Biochemist: The target is a Mut7-C RNAse domain-containing protein from Nitrosopumilus sp.

Target sequence: MHLMTQTQLAGSGGYVTADITDEQKKKADLGVGKLFLMPLGKIDESKISNYFCKQCNSEFSEAPKLKIENPNEELGQGMTLLVIGQYQCTKCNSVIGEYREFSKKE

Starting minibinder: QLSPKEKEVKRLIKNIDKVLEKIRNKSEKSSNRKKAMAEFRKLSYRVIFYIQEALDDVIEGKDKKAISLLRKVLSKLQQ

The predicted pose of the binder on its target:
């Protein structure tokens, strides 16, 4: 039995197929919608076998490219947006899916 | 009784509704609409933060009520 399961993860602009842990799969299966392809945080490119781009209407046998920004934007209530991660189509740069990382003061 | 997290989520829902009302109001001044859009951005990121915390809580066998409320907010954001 593998500790990883190949799973299709939907985002706003397509999906990726990735090997993820049981804990990650539980989070994905809670069905929190399309705002996050990966409510799990960053998924290593080596774990992604393919992706589908809705704008290209095509599947690609590779990982999408990851663009990382560090806005460090205060959101109020002691919350700060630290990271915006976007998985982008290698052909058209449209966003396939994304994740966020935050900090919160006390 | 509502937990502190549940209270904050309900407050976020009310604020999002108010801000969306301004954004969607065709009679609203352009400057007020722009301010509402900036506020919506911040509120949307706070929702995402609470969704991520609620997922961790569910995995740990903790409170599931916050994620139900956050799913309702999430559907509003996707409209």

Structural biologist: All structures and effects here are model predictions, untested by experiment.

Biochemist: What do V58P, I59Y and L74A do to the starting binder?

Structural biologist: The variant is predicted to bind worse. Position 58 leaves the target's L30, 59 leaves its E23, K26 and K27, and the small A74 keeps its V32 but loses L35. Binder Y50 gains a hydrogen bond to target Q77, apparently too little compensation.

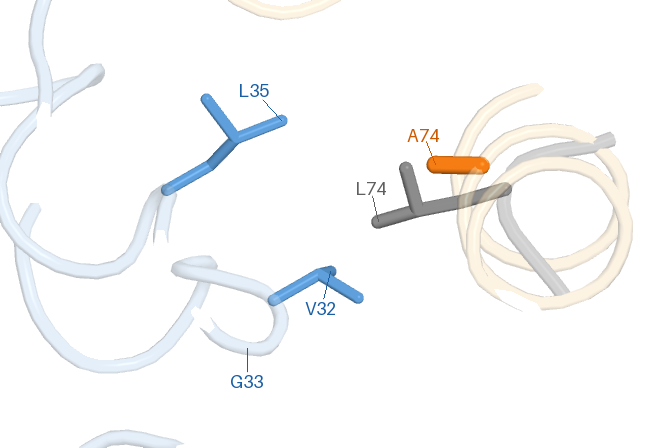
L74A near target V32 and L35, with the old side chain gray, the new one orange and target residues blue. These views use one predicted model apiece and draw its polar contacts as dashes; a bond that most other predictions lack is treated as absent in the text.

Biochemist: And F49W, Y50L and L55I?

Structural biologist: They come out behind the start in the prediction. W49 keeps the target's M79, F102 and K104, and I55 adds its K27 and P39 to L30. However, L50 loses target M79, and binder I48 slips off target F36 and R100, which may outweigh the gains.

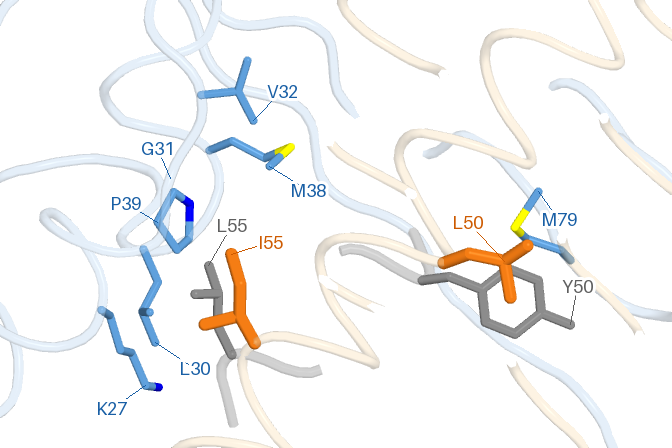
L55I and Y50L with target K27, L30, P39 and M79.

Biochemist: What about K42R with I51P, both in helix 2?

Structural biologist: Predicted binding is far weaker, with no reliable placement on the target. K42 originally touches the target's L75, and I51 its V32. Proline lacks the backbone NH a helix needs, so it is the likelier cause.

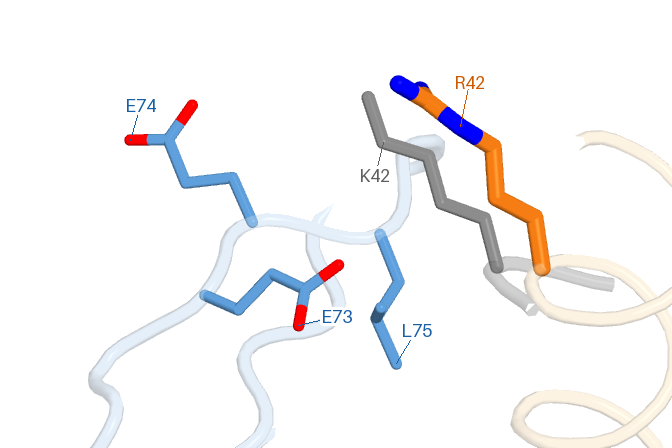
K42R beside target E73, E74 and L75.

Biochemist: How do K42E, L55Q, I59P and Q78R fare?

Structural biologist: They fall far behind in the prediction, and the complex is uncertain. The original residues touch the target's L75, L30, E23 to K27 stretch and L35, respectively. Lost hydrophobic contact and a helical proline could both contribute.

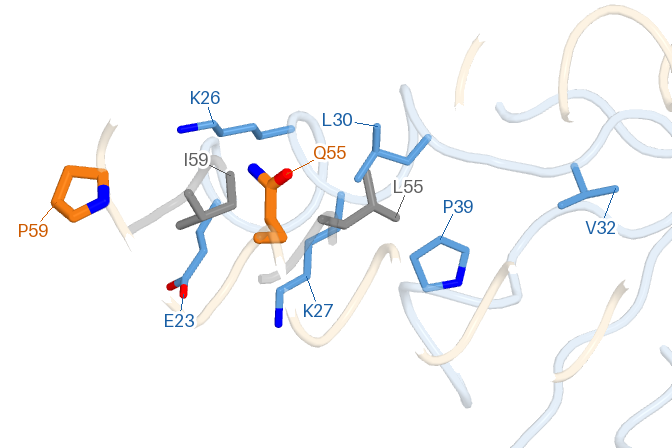
L55Q and I59P with target E23, K26, K27 and L30.

Biochemist: Suppose the binder has Y45H, F49N, Q52R and L55F.

Structural biologist: It is predicted to bind much worse, without a dependable pose. In the start, Y45 covers the target's L75, L81 and R100, F49 covers its M79, F102 and K104, and Q52 hydrogen-bonds to its R100 backbone. Smaller polar residues probably suit this largely hydrophobic strand surface poorly.

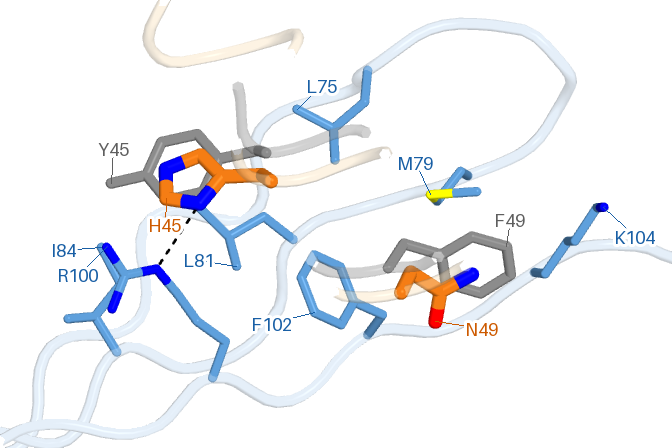
Y45H and F49N with target L75, M79, L81 and F102.

Biochemist: What happens with K42R, R46M and K72F?

Structural biologist: The prediction is about level, so the start stays. M46 keeps the target's L75 and M79 but loses R46's hydrogen bond to the L75 backbone, which R42 now supplies. Position 72 makes no lasting contact either way. Tolerance of R42 here strengthens the case against P51.

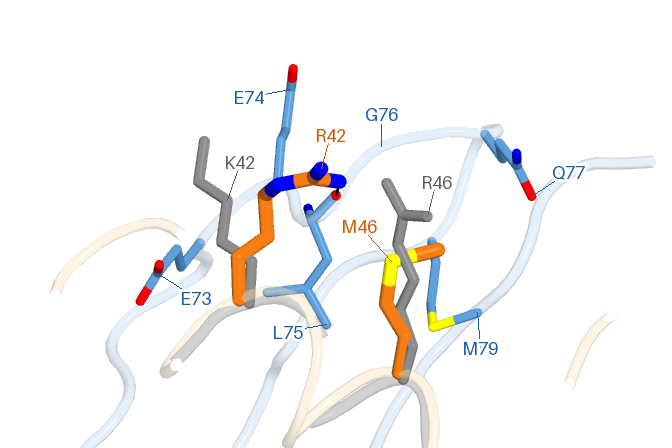
R46M and K42R near target L75, G76 and M79.

Biochemist: And F49S with Q52V?

Structural biologist: This variant is predicted to bind far more weakly, and its position is unresolved. Both original residues lie against the target's F102. Serine offers little nonpolar surface, and valine cannot make glutamine's side-chain hydrogen bond.

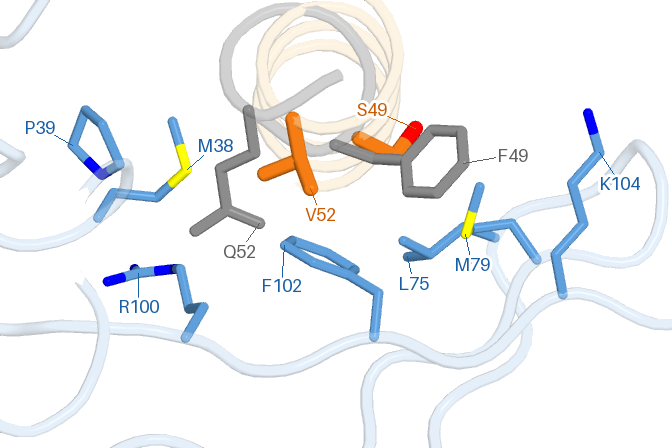
F49S and Q52V with target M79, R100 and F102.

Biochemist: Next come Y45V, I48E, F49I and L55Y.

Structural biologist: Predicted binding is essentially unchanged, so they are not kept. V45 and I49 maintain hydrophobic contact with the target's strands, E48 forms a salt bridge with its R100, and Y55 hydrogen-bonds to its G31 backbone. The binder shifts, gaining helix 1 contacts while I51 and L74 leave target V32.

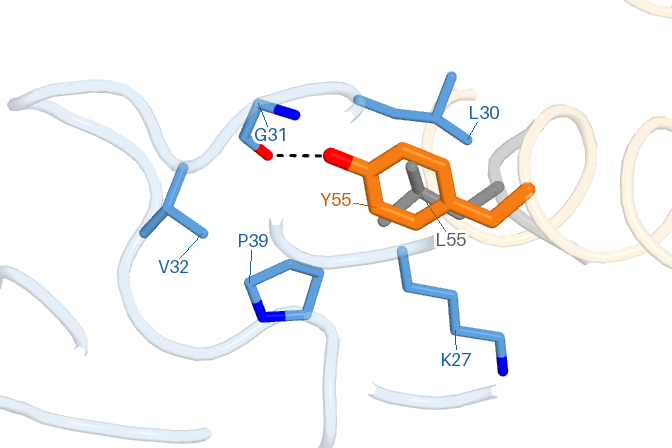
L55Y among target K27, L30, G31 and P39.

Biochemist: What of F49D, L55V and D56F?

Structural biologist: The prediction puts them far behind, with no trustworthy complex. Aspartate brings charge to a site facing the target's M79 and F102, valine shortens the side chain at its L30, and F56 cannot keep the salt bridge to its K27. Any could matter.

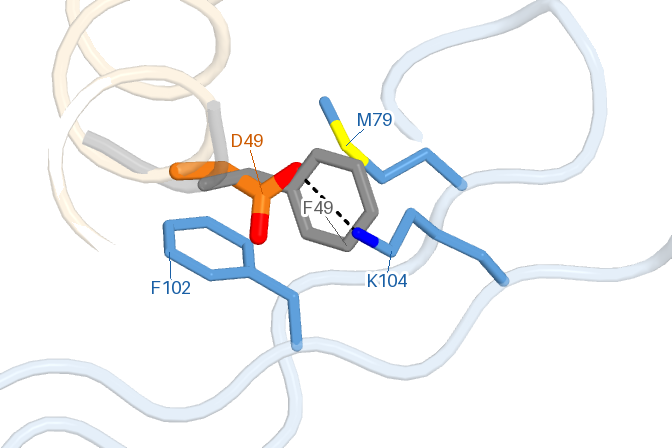
F49D facing target M79, F102 and K104.

Biochemist: How about I48R and Q52E?

Structural biologist: The pair is predicted to bind worse. R48 trades the target's F36 for M38 and sits near its R100, where like charges may repel. E52 still touches target F102 but loses the hydrogen bond to the R100 backbone.

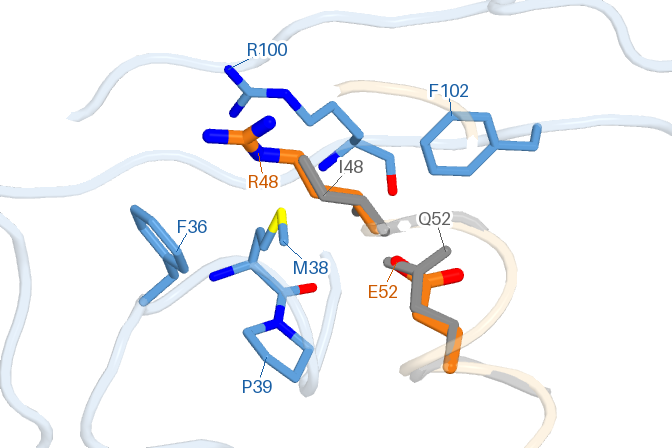
I48R and Q52E with target F36, M38, R100 and F102.

Biochemist: And R41Y with R46V?

Structural biologist: Binding is predicted to be weaker, and the pose is uncertain. Tyrosine cannot replace R41's salt bridge to the target's E73, nor valine R46's hydrogen bond to its L75 backbone. Their separate costs are unknown.

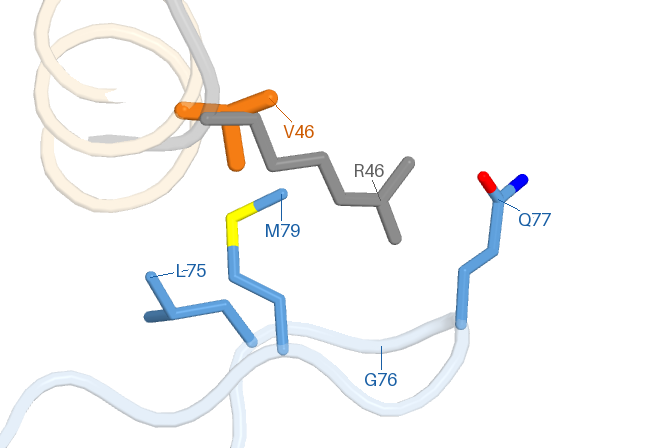
R46V near target L75, G76 and M79.

Biochemist: What do F49Y and R71K do?

Structural biologist: The prediction hardly moves, and the start remains the best design so far. Both edits are conservative: Y49 meets the target's M79, F102 and K104 as before, while K71 preserves a hydrogen bond to its L30 backbone and also touches its V32.

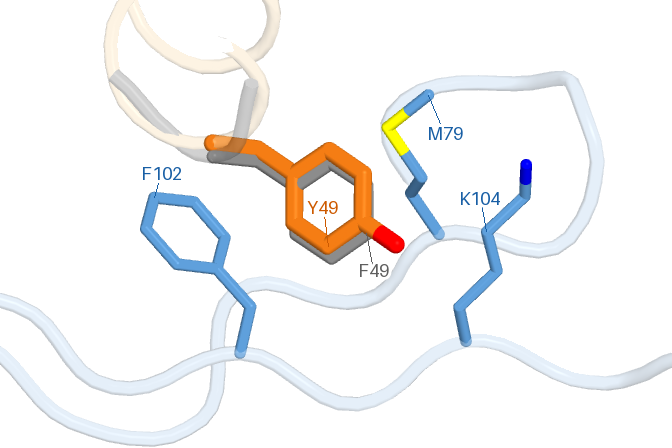
F49Y against target M79, F102 and K104.

Biochemist: What about Y45L and L74F?

Structural biologist: This variant is predicted to bind better and becomes the best design so far. L45 keeps the target's L75 and L81 while releasing R100, and F74 in helix 3 keeps its L35 and exchanges V32 for M38. Binder I48 and Q52 also reach target M38, so a snugger fit there may explain the joint gain.

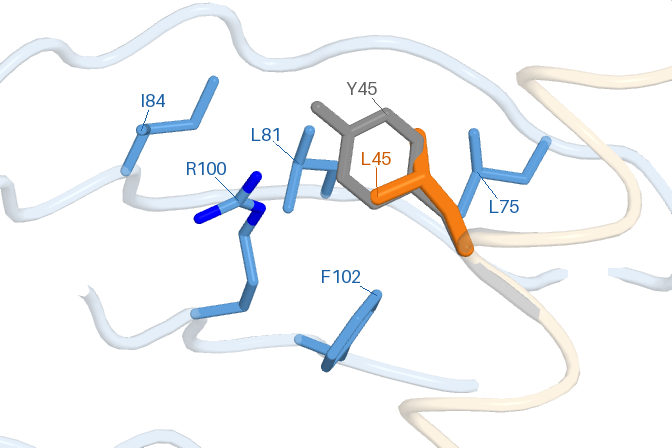
Y45L with target L75, L81 and R100.

Biochemist: On that design, what follows from E8T, L45P and L55D?

Structural biologist: It is predicted to bind much more weakly, with no clear docking position. E8 only grazes the target. More likely, proline disrupts helix 2 opposite the target's L75 and L81, or aspartate suits its nonpolar L30 and P39 badly.

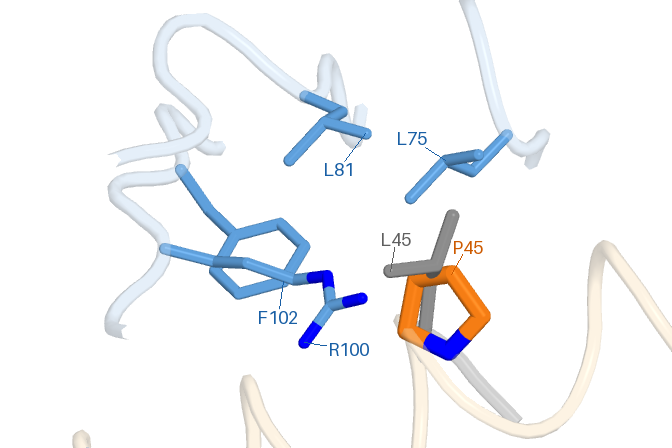
L45P near target L75 and L81.

Biochemist: And D17E, R46I, F49Y and I67L?

Structural biologist: They come out ahead in the prediction, and all carry forward. I46 rests against the target's L75 and M79 without the old hydrogen bond, and binder K42 regains target L75. Y49 keeps the same partners, E17 has no lasting contact, and L67 just brushes target L30. These contacts do not clearly explain the gain.

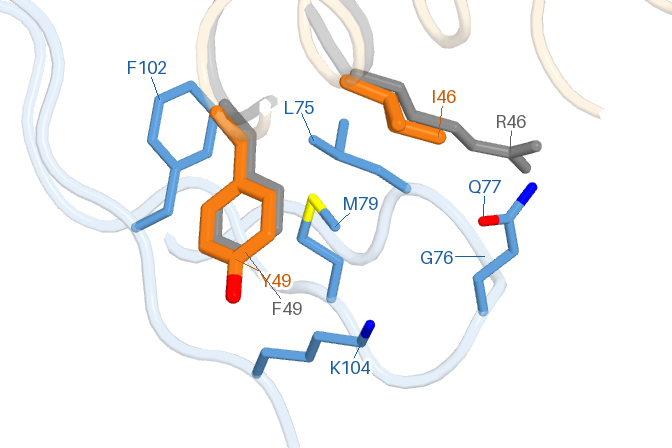
R46I and F49Y with target L75, M79, F102 and K104.

Biochemist: How does a variant with L45E, Q52L and D56E compare?

Structural biologist: It is predicted to bind about equally and is not kept. E45 retains the target's L75 and L81 and forms a salt bridge with its R100, perhaps offsetting L52's lost hydrogen bonds to the backbone of target M38 and R100. E56 preserves the salt bridge to target K27.

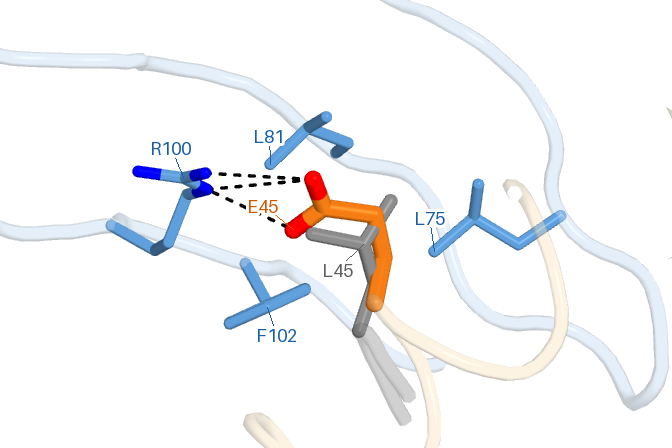
L45E with target L75, L81 and R100.

Biochemist: What about R41K, Y49Q, V58P and Q78W?

Structural biologist: They land far behind in the prediction, without a credible pose. R41 pairs with the target's E73 beforehand, and Q78 merely skims its L35. I suspect the polar Q49 facing target M79 and F102, or the helical proline beside its L30.

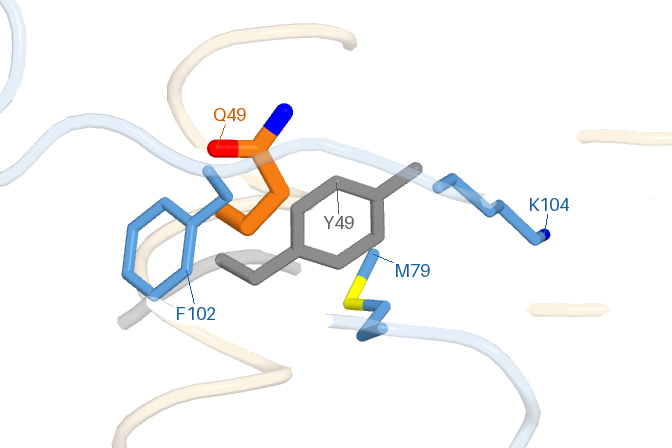
Y49Q facing target M79, F102 and K104.

Biochemist: And K26R, R71K and S75K in the binder?

Structural biologist: This variant is predicted to bind more tightly and becomes the best design so far. None of the new side chains steadily touches the target, and position 71 loses its V32 contact and L30 hydrogen bond. The binder shifts, bringing L2 onto target L30 and E6 into a salt bridge with target K26. The benefit seems indirect.

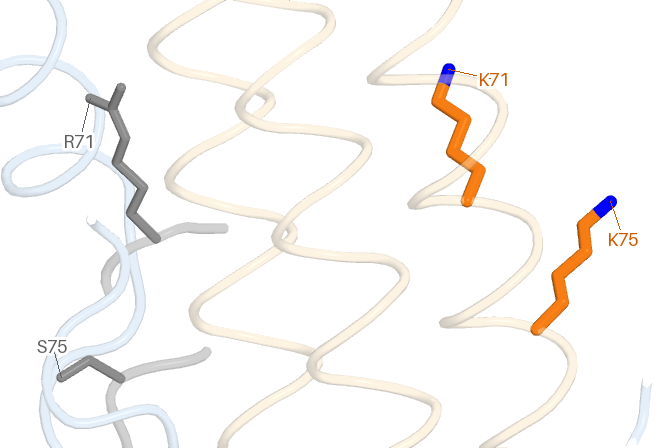
R71K and S75K, with the old binder laid onto the new pose and no target residue close enough to draw.

Biochemist: What do I13V, E17M, R24S and I59K do from there?

Structural biologist: They are predicted to bind worse. In helix 1, the shorter V13 loosens contact with the target's V32, M17 loses V32 but keeps L35, and position 24 stays clear. K59 retains target E23 but leaves K26 and K27, possibly through charge repulsion.

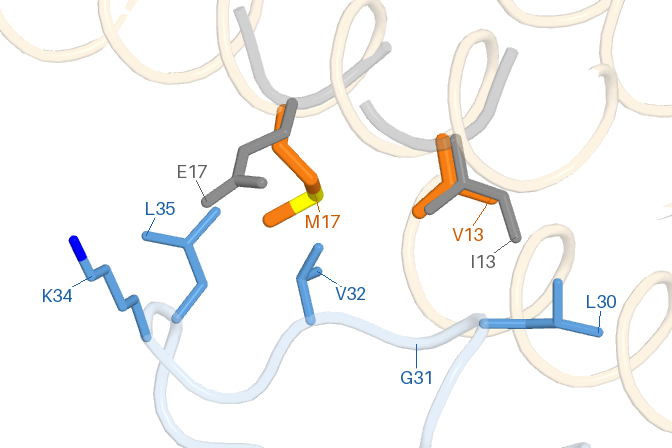
E17M and I13V near target L30, V32 and L35.

Biochemist: Which design is best overall?

Structural biologist: The one carrying D17E, K26R, Y45L, R46I, F49Y, I67L, R71K, L74F and S75K. It is predicted to bind far better than the start, with a confidently modelled interface.

Final sequence: QLSPKEKEVKRLIKNIEKVLEKIRNRSEKSSNRKKAMAEFRKLSLIVIYYIQEALDDVIEGKDKKALSLLKKVFKKLQQ

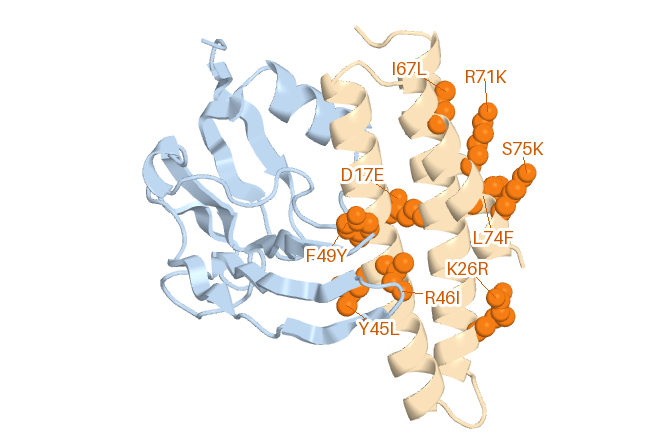
The final complex, with the target pale blue, the binder pale orange and side chains that differ from the start as orange spheres.

Biochemist: What does this target want from a binder?

Structural biologist: The predictions favor an intact helix 2 with nonpolar side chains at 45, 46, 48 and 49 covering the target's L75, M79, L81 and F102. Position 49 suits phenylalanine or tyrosine and tolerates isoleucine, while glutamate at 45 or 48 can be accommodated by pairing with target R100. Binder L55, V58 and I59 cover the target's helix from E23 to L30, and helix 1 adds E6 at target K26, K10 at D29, and I13 and E17 at V32.

The favored designs also keep R41 opposite target E73, an acidic residue at 56 opposite K27, and Q52 at the R100 backbone, though that hydrogen bond appears dispensable. The predictions argue against proline in helix 2, serine, asparagine, aspartate or glutamine at 49, and positive charge at 48 or 59. Since edits always come in groups, these preferences remain inferences.